# A nanobody against the RNA-binding protein YhbY

The starting design is a 119-residue nanobody that sits against a basic helix near the N-terminus of YhbY, a ribosome assembly protein from Gammaproteobacteria.

Target sequence: MELNGKQKRHLRGLGHELHPLVTIAGKGLSESVLAELDQTLEHHELIKVKISAGERDEKKALIAEMVEKSKATLVQTIGHTALLYRKAQQPKLQVPKK

Starting nanobody: QVQLVESGGGLVQPGGSLRLSCAASGFSLSDAFMYWVRQAPGKGPEWLSHMDEDGDFIKYTDSVKGRFTISRDNAKNTLYLQMNSLKPDDTAVYYCVADYSDDDGIDYWGQGTQVTVSS

Co-folded model of the target and the binder:
């Protein structure tokens, strides 16, 4: 699901008031963490994930793996927090059309 | 050479009103997702209100909803924040912020204007 710039700006605008709902430790993405992430994305569609990895390169790699495995779109990275979007099977958020 | 210049701040008594202006240059407001953000001393930024590129999606944070109104004048390339029923808790530096990026989400901030609500 490819988002354009207008859609990403809209989601970033909604994201500023969000608090992280999922935390990923530096040990990576266990099966239980991926299940939690999938359920959280399906319920909320737009979520913040806190990354508790130490180094910048470790954080970047973990975010890339998370995006790939969850099939979410990375909307923004702010420090140790990633803003992710994935449209639910029953969509909840209004995202502006292309 | 994007530039955002806020004005209209000052000292006002509780219950009073102010209108903040943000004159934008280097881009058109119709290309940007615009915000008003405030920061009180010793606190993190509070994202008060936003307006999308077309003016179709406007949002307010709960603490200002019903008291503050975001608007714009595309001909003057200027964003506004009308602030009514001001409270001492509204004391802060107020910033205009622009997001016109496609991917990376880099925000452009003005210099800020001080609003002080005090008797």
């Amino acid at each position: 699901m490819e988002l354009n710039g207008k859609q990403k700006r809209h989601l970033r605008g909604l994201g500023h008031e969000l608090h992280p709902l999922v935390t990923i430790a530096g040990k990576g993405l266990s099966e239980s963490v991926l299940a939690e992430l999938d359920q959280t994305l399906e319920h909320h569609e737009l979520i913040k994930v806190k990354i508790s990895a130490g180094e910048r390169d470790e954080k970047k790699a973990l975010i890339a793996e998370m995006v790939e495995k969850s099939k979410a779109t990375l909307v923004q990275t702010i420090g140790h927090t990633a803003l992710l979007y994935r449209k639910a099977q029953q969509p909840k958020l209004q995202v502006p059309k292309k | 050479q994007v530039q955002l210049v806020e004005s209209g701040g000052g000292l006002v008594q509780p219950g009073g009103s102010l209108r903040l202006s943000c004159a934008a240059s280097g881009f058109s407001l119709s290309d940007a997702f615009m915000y008003w953000v405030r920061q009180a001393p010793g606190k993190g930024p509070e994202w008060l209100s936003h307006m999308d590129e077309d003016g179709d999606f406007i949002k307010y944070t709960d603490s200002v909803k019903g008291r503050f109104t975001i608007s714009r004048d595309n001909a003057k390339n200027t964003l506004y924040l009308q602030m009514n029923s001001l409270k001492p808790d509204d004391t802060a530096v107020y910033y205009c912020v622009a997001d016109y990026s496609d991917d990376d989400g880099i925000d452009y901030w003005g210099q800020g204007t001080q609003v002080t609500v005090s008797s």

Every structure and binding effect described here is computed rather than measured. Residues are numbered sequentially along each chain, not by an antibody scheme.

The binder's Glu53 and Asp54 in CDR2, with Asp99, Asp102 and Asp103 in CDR3, pair with the target's Lys6, Lys8, Arg9 and Arg12. Farther along the helix, binder Phe33, Tyr35 and His50 cover target Gly13, while binder Trp47 meets target His16 and binder Lys59 pairs with target Glu17. Each mutant is made from the best nanobody so far, called the working design, and compared with it.

## Mutant 1

Computed for Asp31→Gln, Phe33→Trp and Glu53→Ile: much weaker binding. In CDR1, Asp31 only grazes target Arg9, but Phe33 rests on target Arg9, His10 and Gly13. Tryptophan may crowd that site, and isoleucine cannot keep Glu53's salt bridge to Arg9. The mutant has no reliable pose to test either idea, and is discarded.

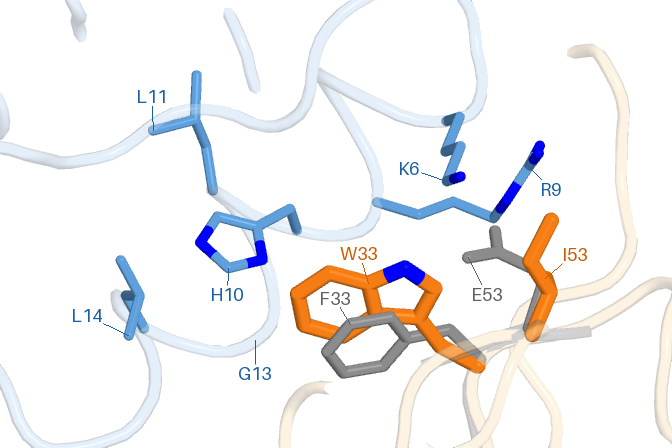
Phe33→Trp and Glu53→Ile overlaid on the earlier pose, with old side chains gray, new ones orange, and target residues, including Arg9, His10 and Gly13, blue. These views use one predicted model apiece and draw its polar contacts as dashes; only those that persist from model to model count as bonds in the text.

## Mutant 2

Tyr100→Thr with Ser101→Val, within CDR3, is predicted to strongly disfavor binding. Tyr100 makes little contact, whereas Ser101 hydrogen-bonds to target Arg9 and Arg12 through its backbone and to Arg12 through its hydroxyl. Valine lacks the hydroxyl and might distort the loop, although the new pose is uncertain. The starting design stays.

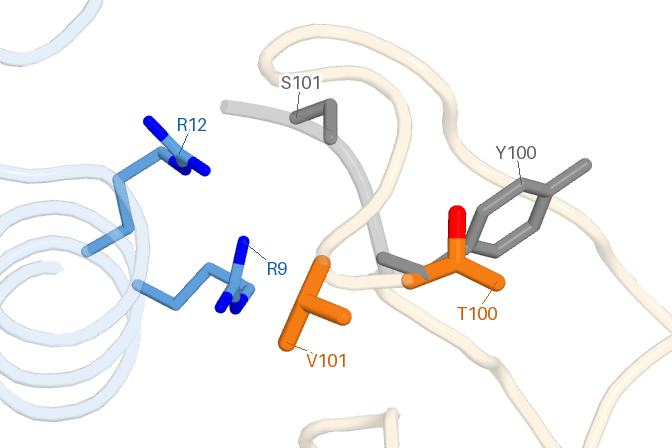
Ser101→Val and Tyr100→Thr on the earlier pose, beside target Arg9 and Arg12.

## Mutant 3

The computed verdict on Ser28→Thr, Asp31→Glu and Tyr100→Phe is improved binding. Position 28 has no lasting contact before or after, Glu31 gives up a glancing contact with target Arg9, and Phe100 brushes that arginine as tyrosine did. These contacts do not explain the gain. All three mutations enter the working design.

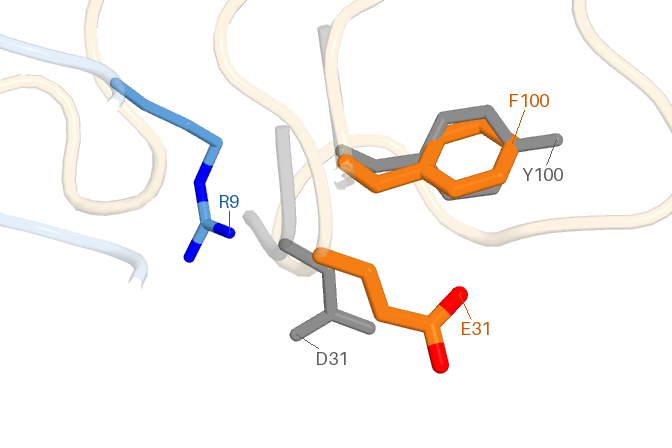
Tyr100→Phe and Asp31→Glu with target Arg9.

## Mutant 4

Tyr35→Val with Asp102→Glu is a large predicted loss for binding. Tyr35 in CDR1 lies against target Gly13 and His16 and hydrogen-bonds to both, while the short, nonpolar valine holds neither. Glu102 loses the aspartate's salt bridge to target Arg9, and binder Lys59 slips off target Leu14. The missing tyrosine is a plausible cause, and the pair is rejected.

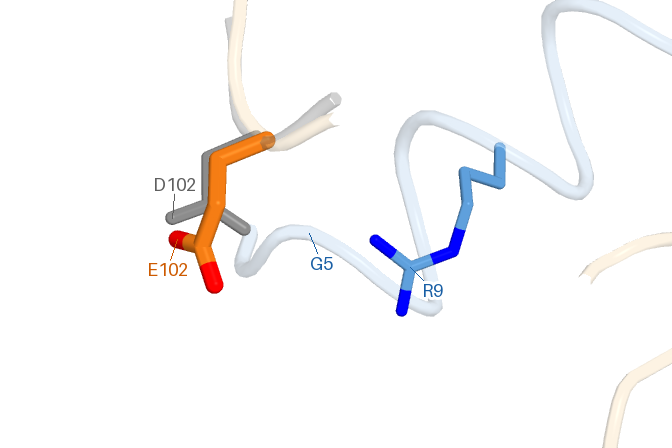
Asp102→Glu with target Gly5 and Arg9.

## Mutant 5

Combining Phe33→Tyr, Asp52→Trp and Asp103→Glu greatly weakens modelled binding and leaves no dependable pose. Asp52 lies at the edge of target Lys6, where a bulky indole may not fit, and lengthening Asp103 could disturb its salt bridge to target Lys8. Neither effect can be separated from the added hydroxyl at 33. None is kept.

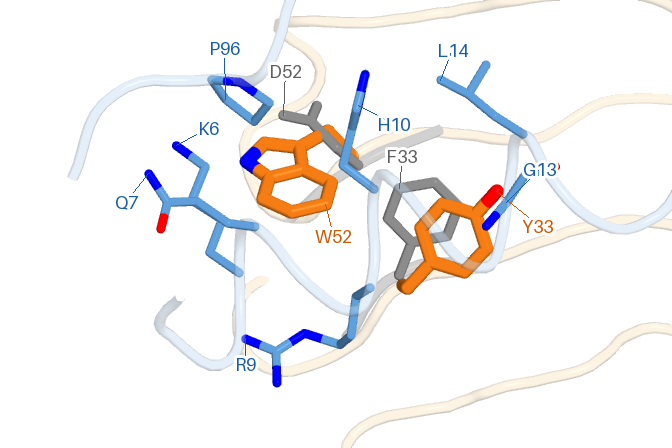
Phe33→Tyr and Asp52→Trp on the earlier pose, near target Lys6, Arg9, His10 and Gly13.

## Mutant 6

Computed for Phe33→Gly, Asp54→Trp and Asp99→Trp: much weaker binding. Glycine removes the ring that covers the helix, and the tryptophans replace the acidic partners of target Lys6 and Arg12. Losing packing and charge pairing together may explain why no convincing complex emerges. The working design is unchanged.

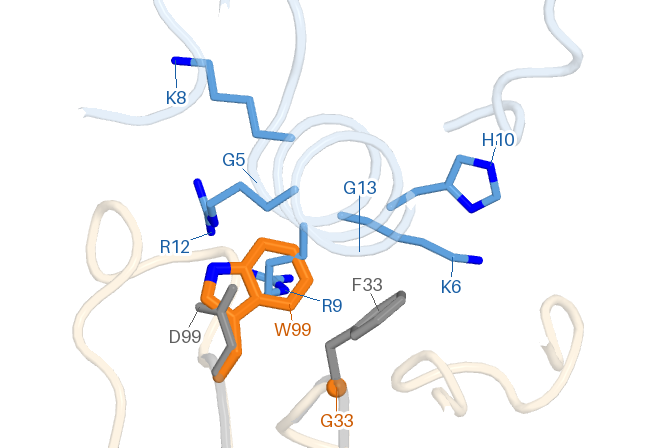
Asp99→Trp and Phe33→Gly on the earlier pose, near target Arg9, Arg12 and Gly13.

## Mutant 7

Asp102→Glu with Asp107→Tyr, within CDR3, is predicted to favor binding. Glu102 keeps the salt bridge to target Arg9 but no longer rests on target Gly5. Where Asp107 had no stable contact, Tyr107 lies against target His16 and hydrogen-bonds to it and to target Gln76. The tyrosine's reach probably supplies the gain, though it is not tested alone. Both mutations are carried forward.

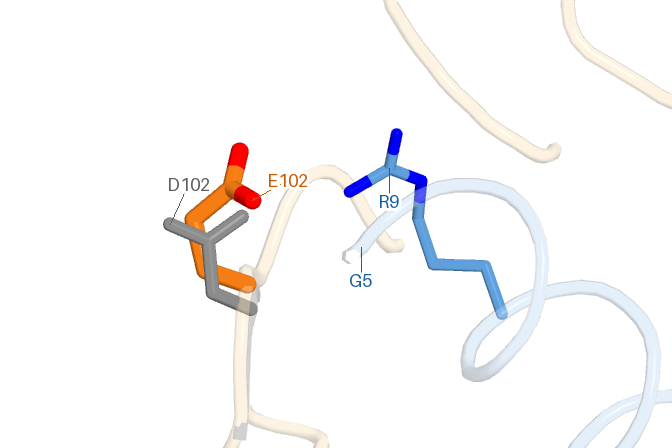
Asp102→Glu beside target Gly5 and Arg9.

## Mutant 8

The predicted verdict on Phe33→Asn and Glu53→Gln is sharply reduced binding. Asn33 hydrogen-bonds to the backbone of target Arg9 but leaves target His10 and Gly13. Gln53 touches target Lys6 and trades the Arg9 salt bridge for a hydrogen bond. Binder Tyr35 also loses its bond to target His16. The new polar contacts seem a poor exchange for nonpolar packing and charge, and the pair is dropped.

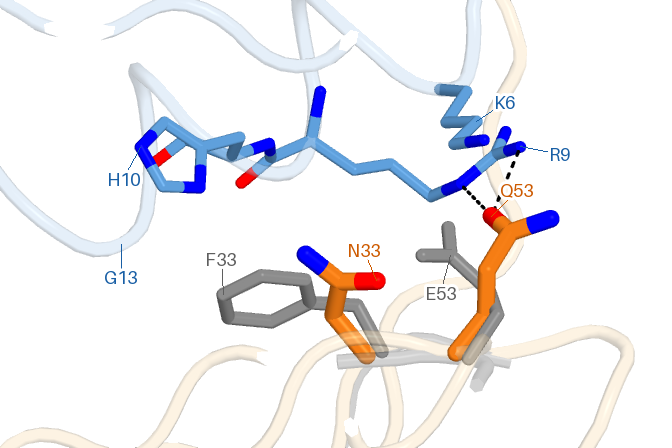
Phe33→Asn and Glu53→Gln with target Lys6, Arg9, His10 and Gly13.

## Mutant 9

Asp99→Pro with Phe100→Lys is a large computed loss for binding. Proline cannot replace the salt bridge from Asp99 to target Arg12, and lysine brings positive charge to a position bordering target Arg9. Poorer charge matching is a likely reason, though the pose is unresolved. Neither mutation is retained.

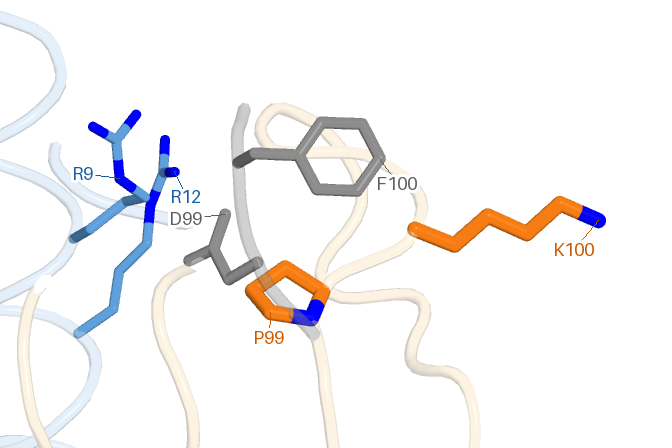
Asp99→Pro and Phe100→Lys with target Arg9 and Arg12.

## Mutant 10

Together, His50→Tyr, Asp52→Tyr and Tyr107→His greatly weaken predicted binding. His50 sits against target Gly13, so larger side chains at 50 and 52 may hold CDR2 off the helix. Histidine at 107 may also be too short to span target His16 and Gln76. No trustworthy pose settles the matter, and the working design stands.

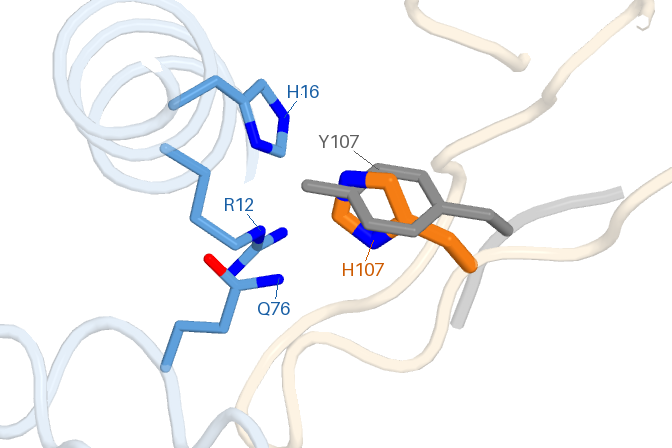
Tyr107→His with target Arg12, His16 and Gln76.

## Mutant 11

Computed for His50→Val, Glu102→Tyr and Asp104→Trp: much weaker binding. The mutant, which cannot be placed reliably, shrinks a side chain covering target Gly13 and removes an acid paired with target Arg9. Asp104 has no persistent contact here, but its charge may still suit the basic surface. All three are discarded.

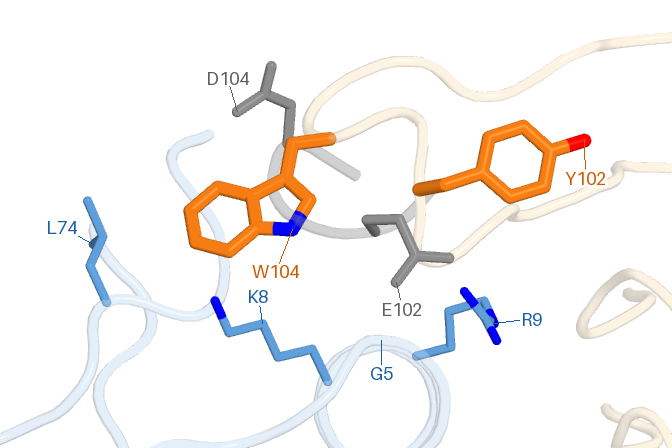
Asp104→Trp and Glu102→Tyr on the earlier pose, near target Gly5, Lys8, Arg9 and Leu74.

## Mutant 12

Ser101→Asp, Glu102→Asp and Tyr107→Asp, all within CDR3, are predicted to strongly disfavor binding. They remove the tyrosine that reaches target His16 and Gln76 and alter two residues holding target Arg9, leaving the pose in doubt. Extra negative charge apparently cannot substitute for specific contacts. The mutant is set aside.

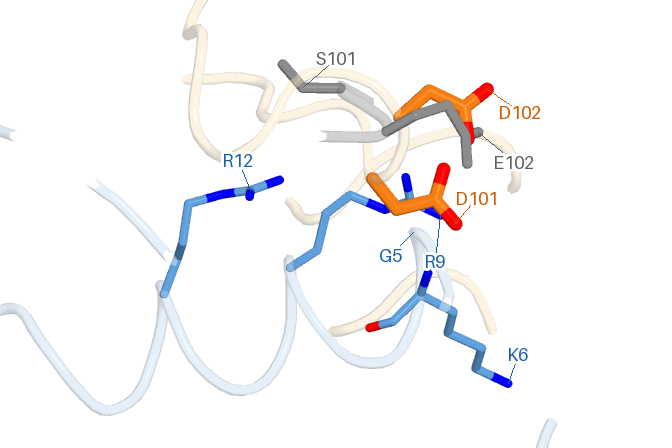
Ser101→Asp and Glu102→Asp on the earlier pose, near target Gly5, Lys6, Arg9 and Arg12.

## Mutant 13

The modelled verdict on Lys59→Leu and Ser101→Tyr is reduced binding. Tyr101 preserves the backbone hydrogen bonds to target Arg9 and Arg12. Lys59 in CDR2 lies along target Leu14 and pairs with target Glu17, whereas leucine only skims them. That loss is the likelier cause, and neither mutation is adopted.

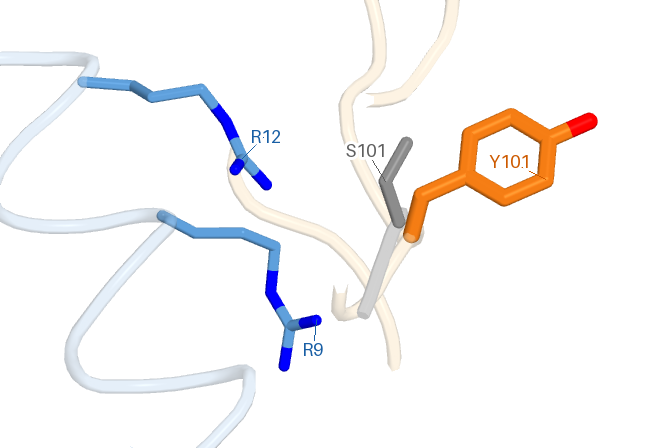
Ser101→Tyr with target Arg9 and Arg12.

## Mutant 14

Phe33→Tyr with Ser101→Asp is a predicted loss for binding. Position 101 again keeps its backbone bonds. Tyr33 gains a hydrogen bond to target His10 but leaves target Gly13. Meanwhile, binder Tyr35 loses its bond to target His16, and binder Phe57 parts from target Gln94 and Pro96. The hydroxyl may shift how the binder sits. The pair is rejected.

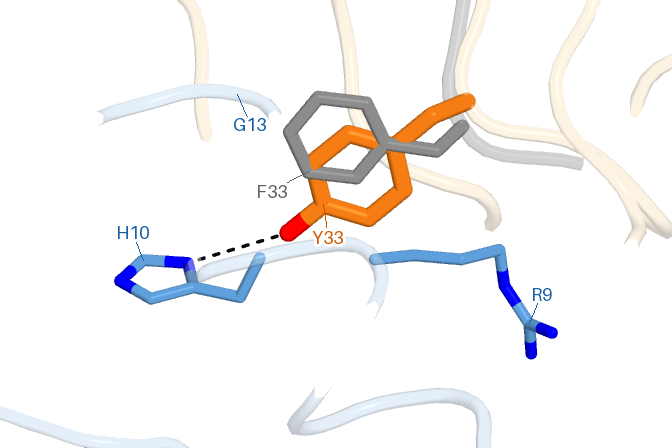
Phe33→Tyr with target Arg9, His10 and Gly13.

## Mutant 15

Phe33→Tyr with Phe100→Leu weakens computed binding. Position 100 stays peripheral, while Tyr33 again exchanges contact with target Gly13 for a bond to target His10. Although CDR3 gains hydrogen bonds, binder Tyr35 again loses its bond to target His16. The repetition points to Tyr33 without isolating it, and the working design remains.

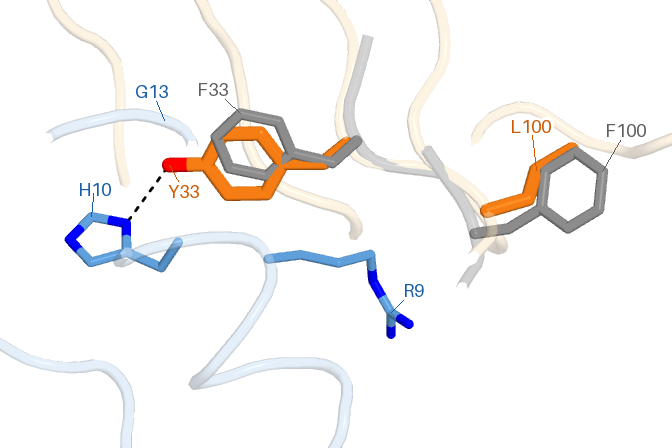
Phe33→Tyr and Phe100→Leu with target Arg9, His10 and Gly13.

## Mutant 16

Computed for Phe33→Leu and Ile106→Pro: tighter binding. Leu33 retains only the packing against target Arg9, but binder Asp52 and Glu53 gain salt bridges to target Lys6, and binder Phe57 moves from target Gln94 and Pro96 to Leu14. The smaller nonpolar side chain may let CDR2 settle closer. Position 106 has no stable contact either way, though proline could stiffen CDR3. Both mutations join the working design.

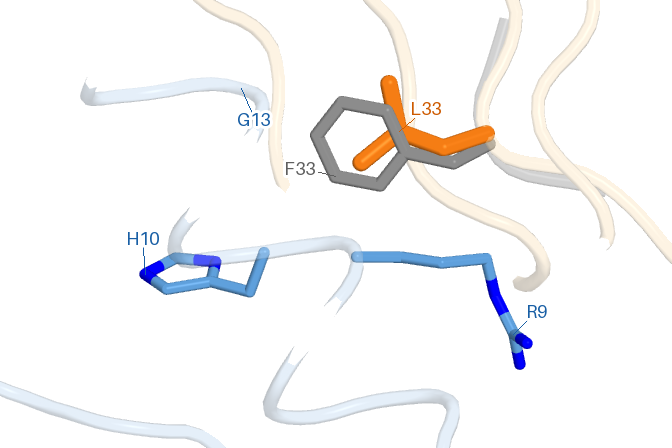
Phe33→Leu with target Arg9, His10 and Gly13.

## Mutant 17

Glu102→Asp with Tyr107→Asp, restoring two starting residues within CDR3, is predicted to disfavor binding. Either acid at 102 pairs with target Arg9, but Asp107 loses the tyrosine's hold on target His16 and Gln76. This supports the reading of mutant 7, and the reversal is not kept.

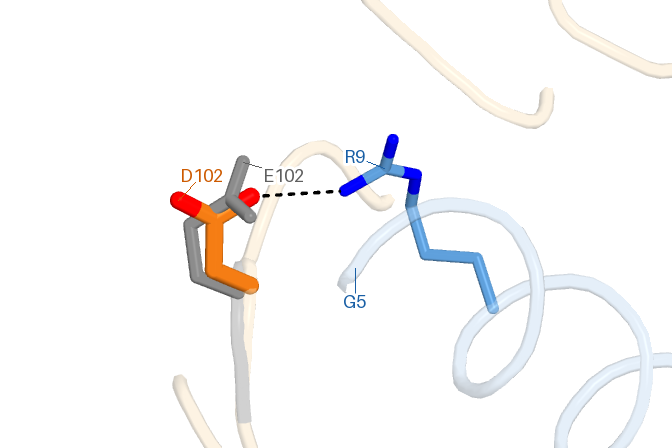
Glu102→Asp with target Gly5 and Arg9.

## The final design

Mutant 16 is the best design overall, with far better predicted binding than the start and a confidently modelled interface. It carries Ser28→Thr, Asp31→Glu, Phe33→Leu, Tyr100→Phe, Asp102→Glu, Ile106→Pro and Asp107→Tyr.

Final sequence: QVQLVESGGGLVQPGGSLRLSCAASGFTLSEALMYWVRQAPGKGPEWLSHMDEDGDFIKYTDSVKGRFTISRDNAKNTLYLQMNSLKPDDTAVYYCVADFSEDDGPYYWGQGTQVTVSS

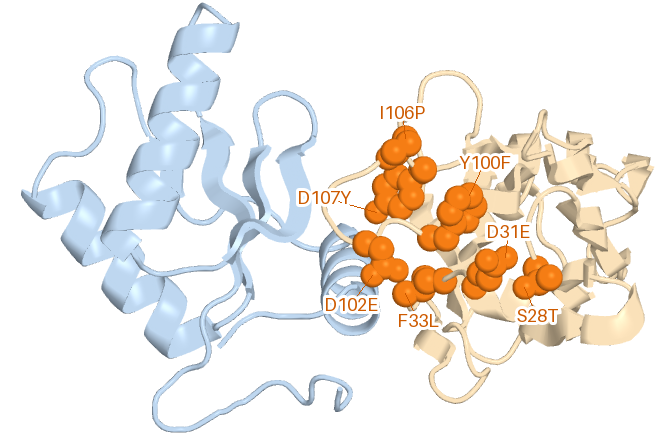
The whole final complex, with the target pale blue, the binder pale orange, and side chains that differ from the start as orange spheres.

## What YhbY wants from a binder

The predictions favor acids placed against the basic end of the helix: binder positions 52, 53 and 54 for target Lys6, 53 and 102 for Arg9, 103 for Lys8, and 99 for Arg12. The backbone at binder position 101 also holds both arginines. At the other end the charges reverse, and target Glu17 suits a lysine at 59.

Between these ends, they favor a medium-sized nonpolar residue at 33, binder Tyr35 and His50 over target Gly13, and binder Phe57 against target His10 and Leu14. Binder Tyr35, Trp47 and Tyr107 surround target His16, while binder Asp104 and Tyr107 extend the interface to the target strand carrying Gln76.

The predictions argue against removing paired charges, shortening the tyrosines at 35 and 107, putting large aromatics at 50 or 52, and using glycine, tryptophan or a polar residue at 33. Because every mutant combines mutations, these preferences for individual positions remain inferences.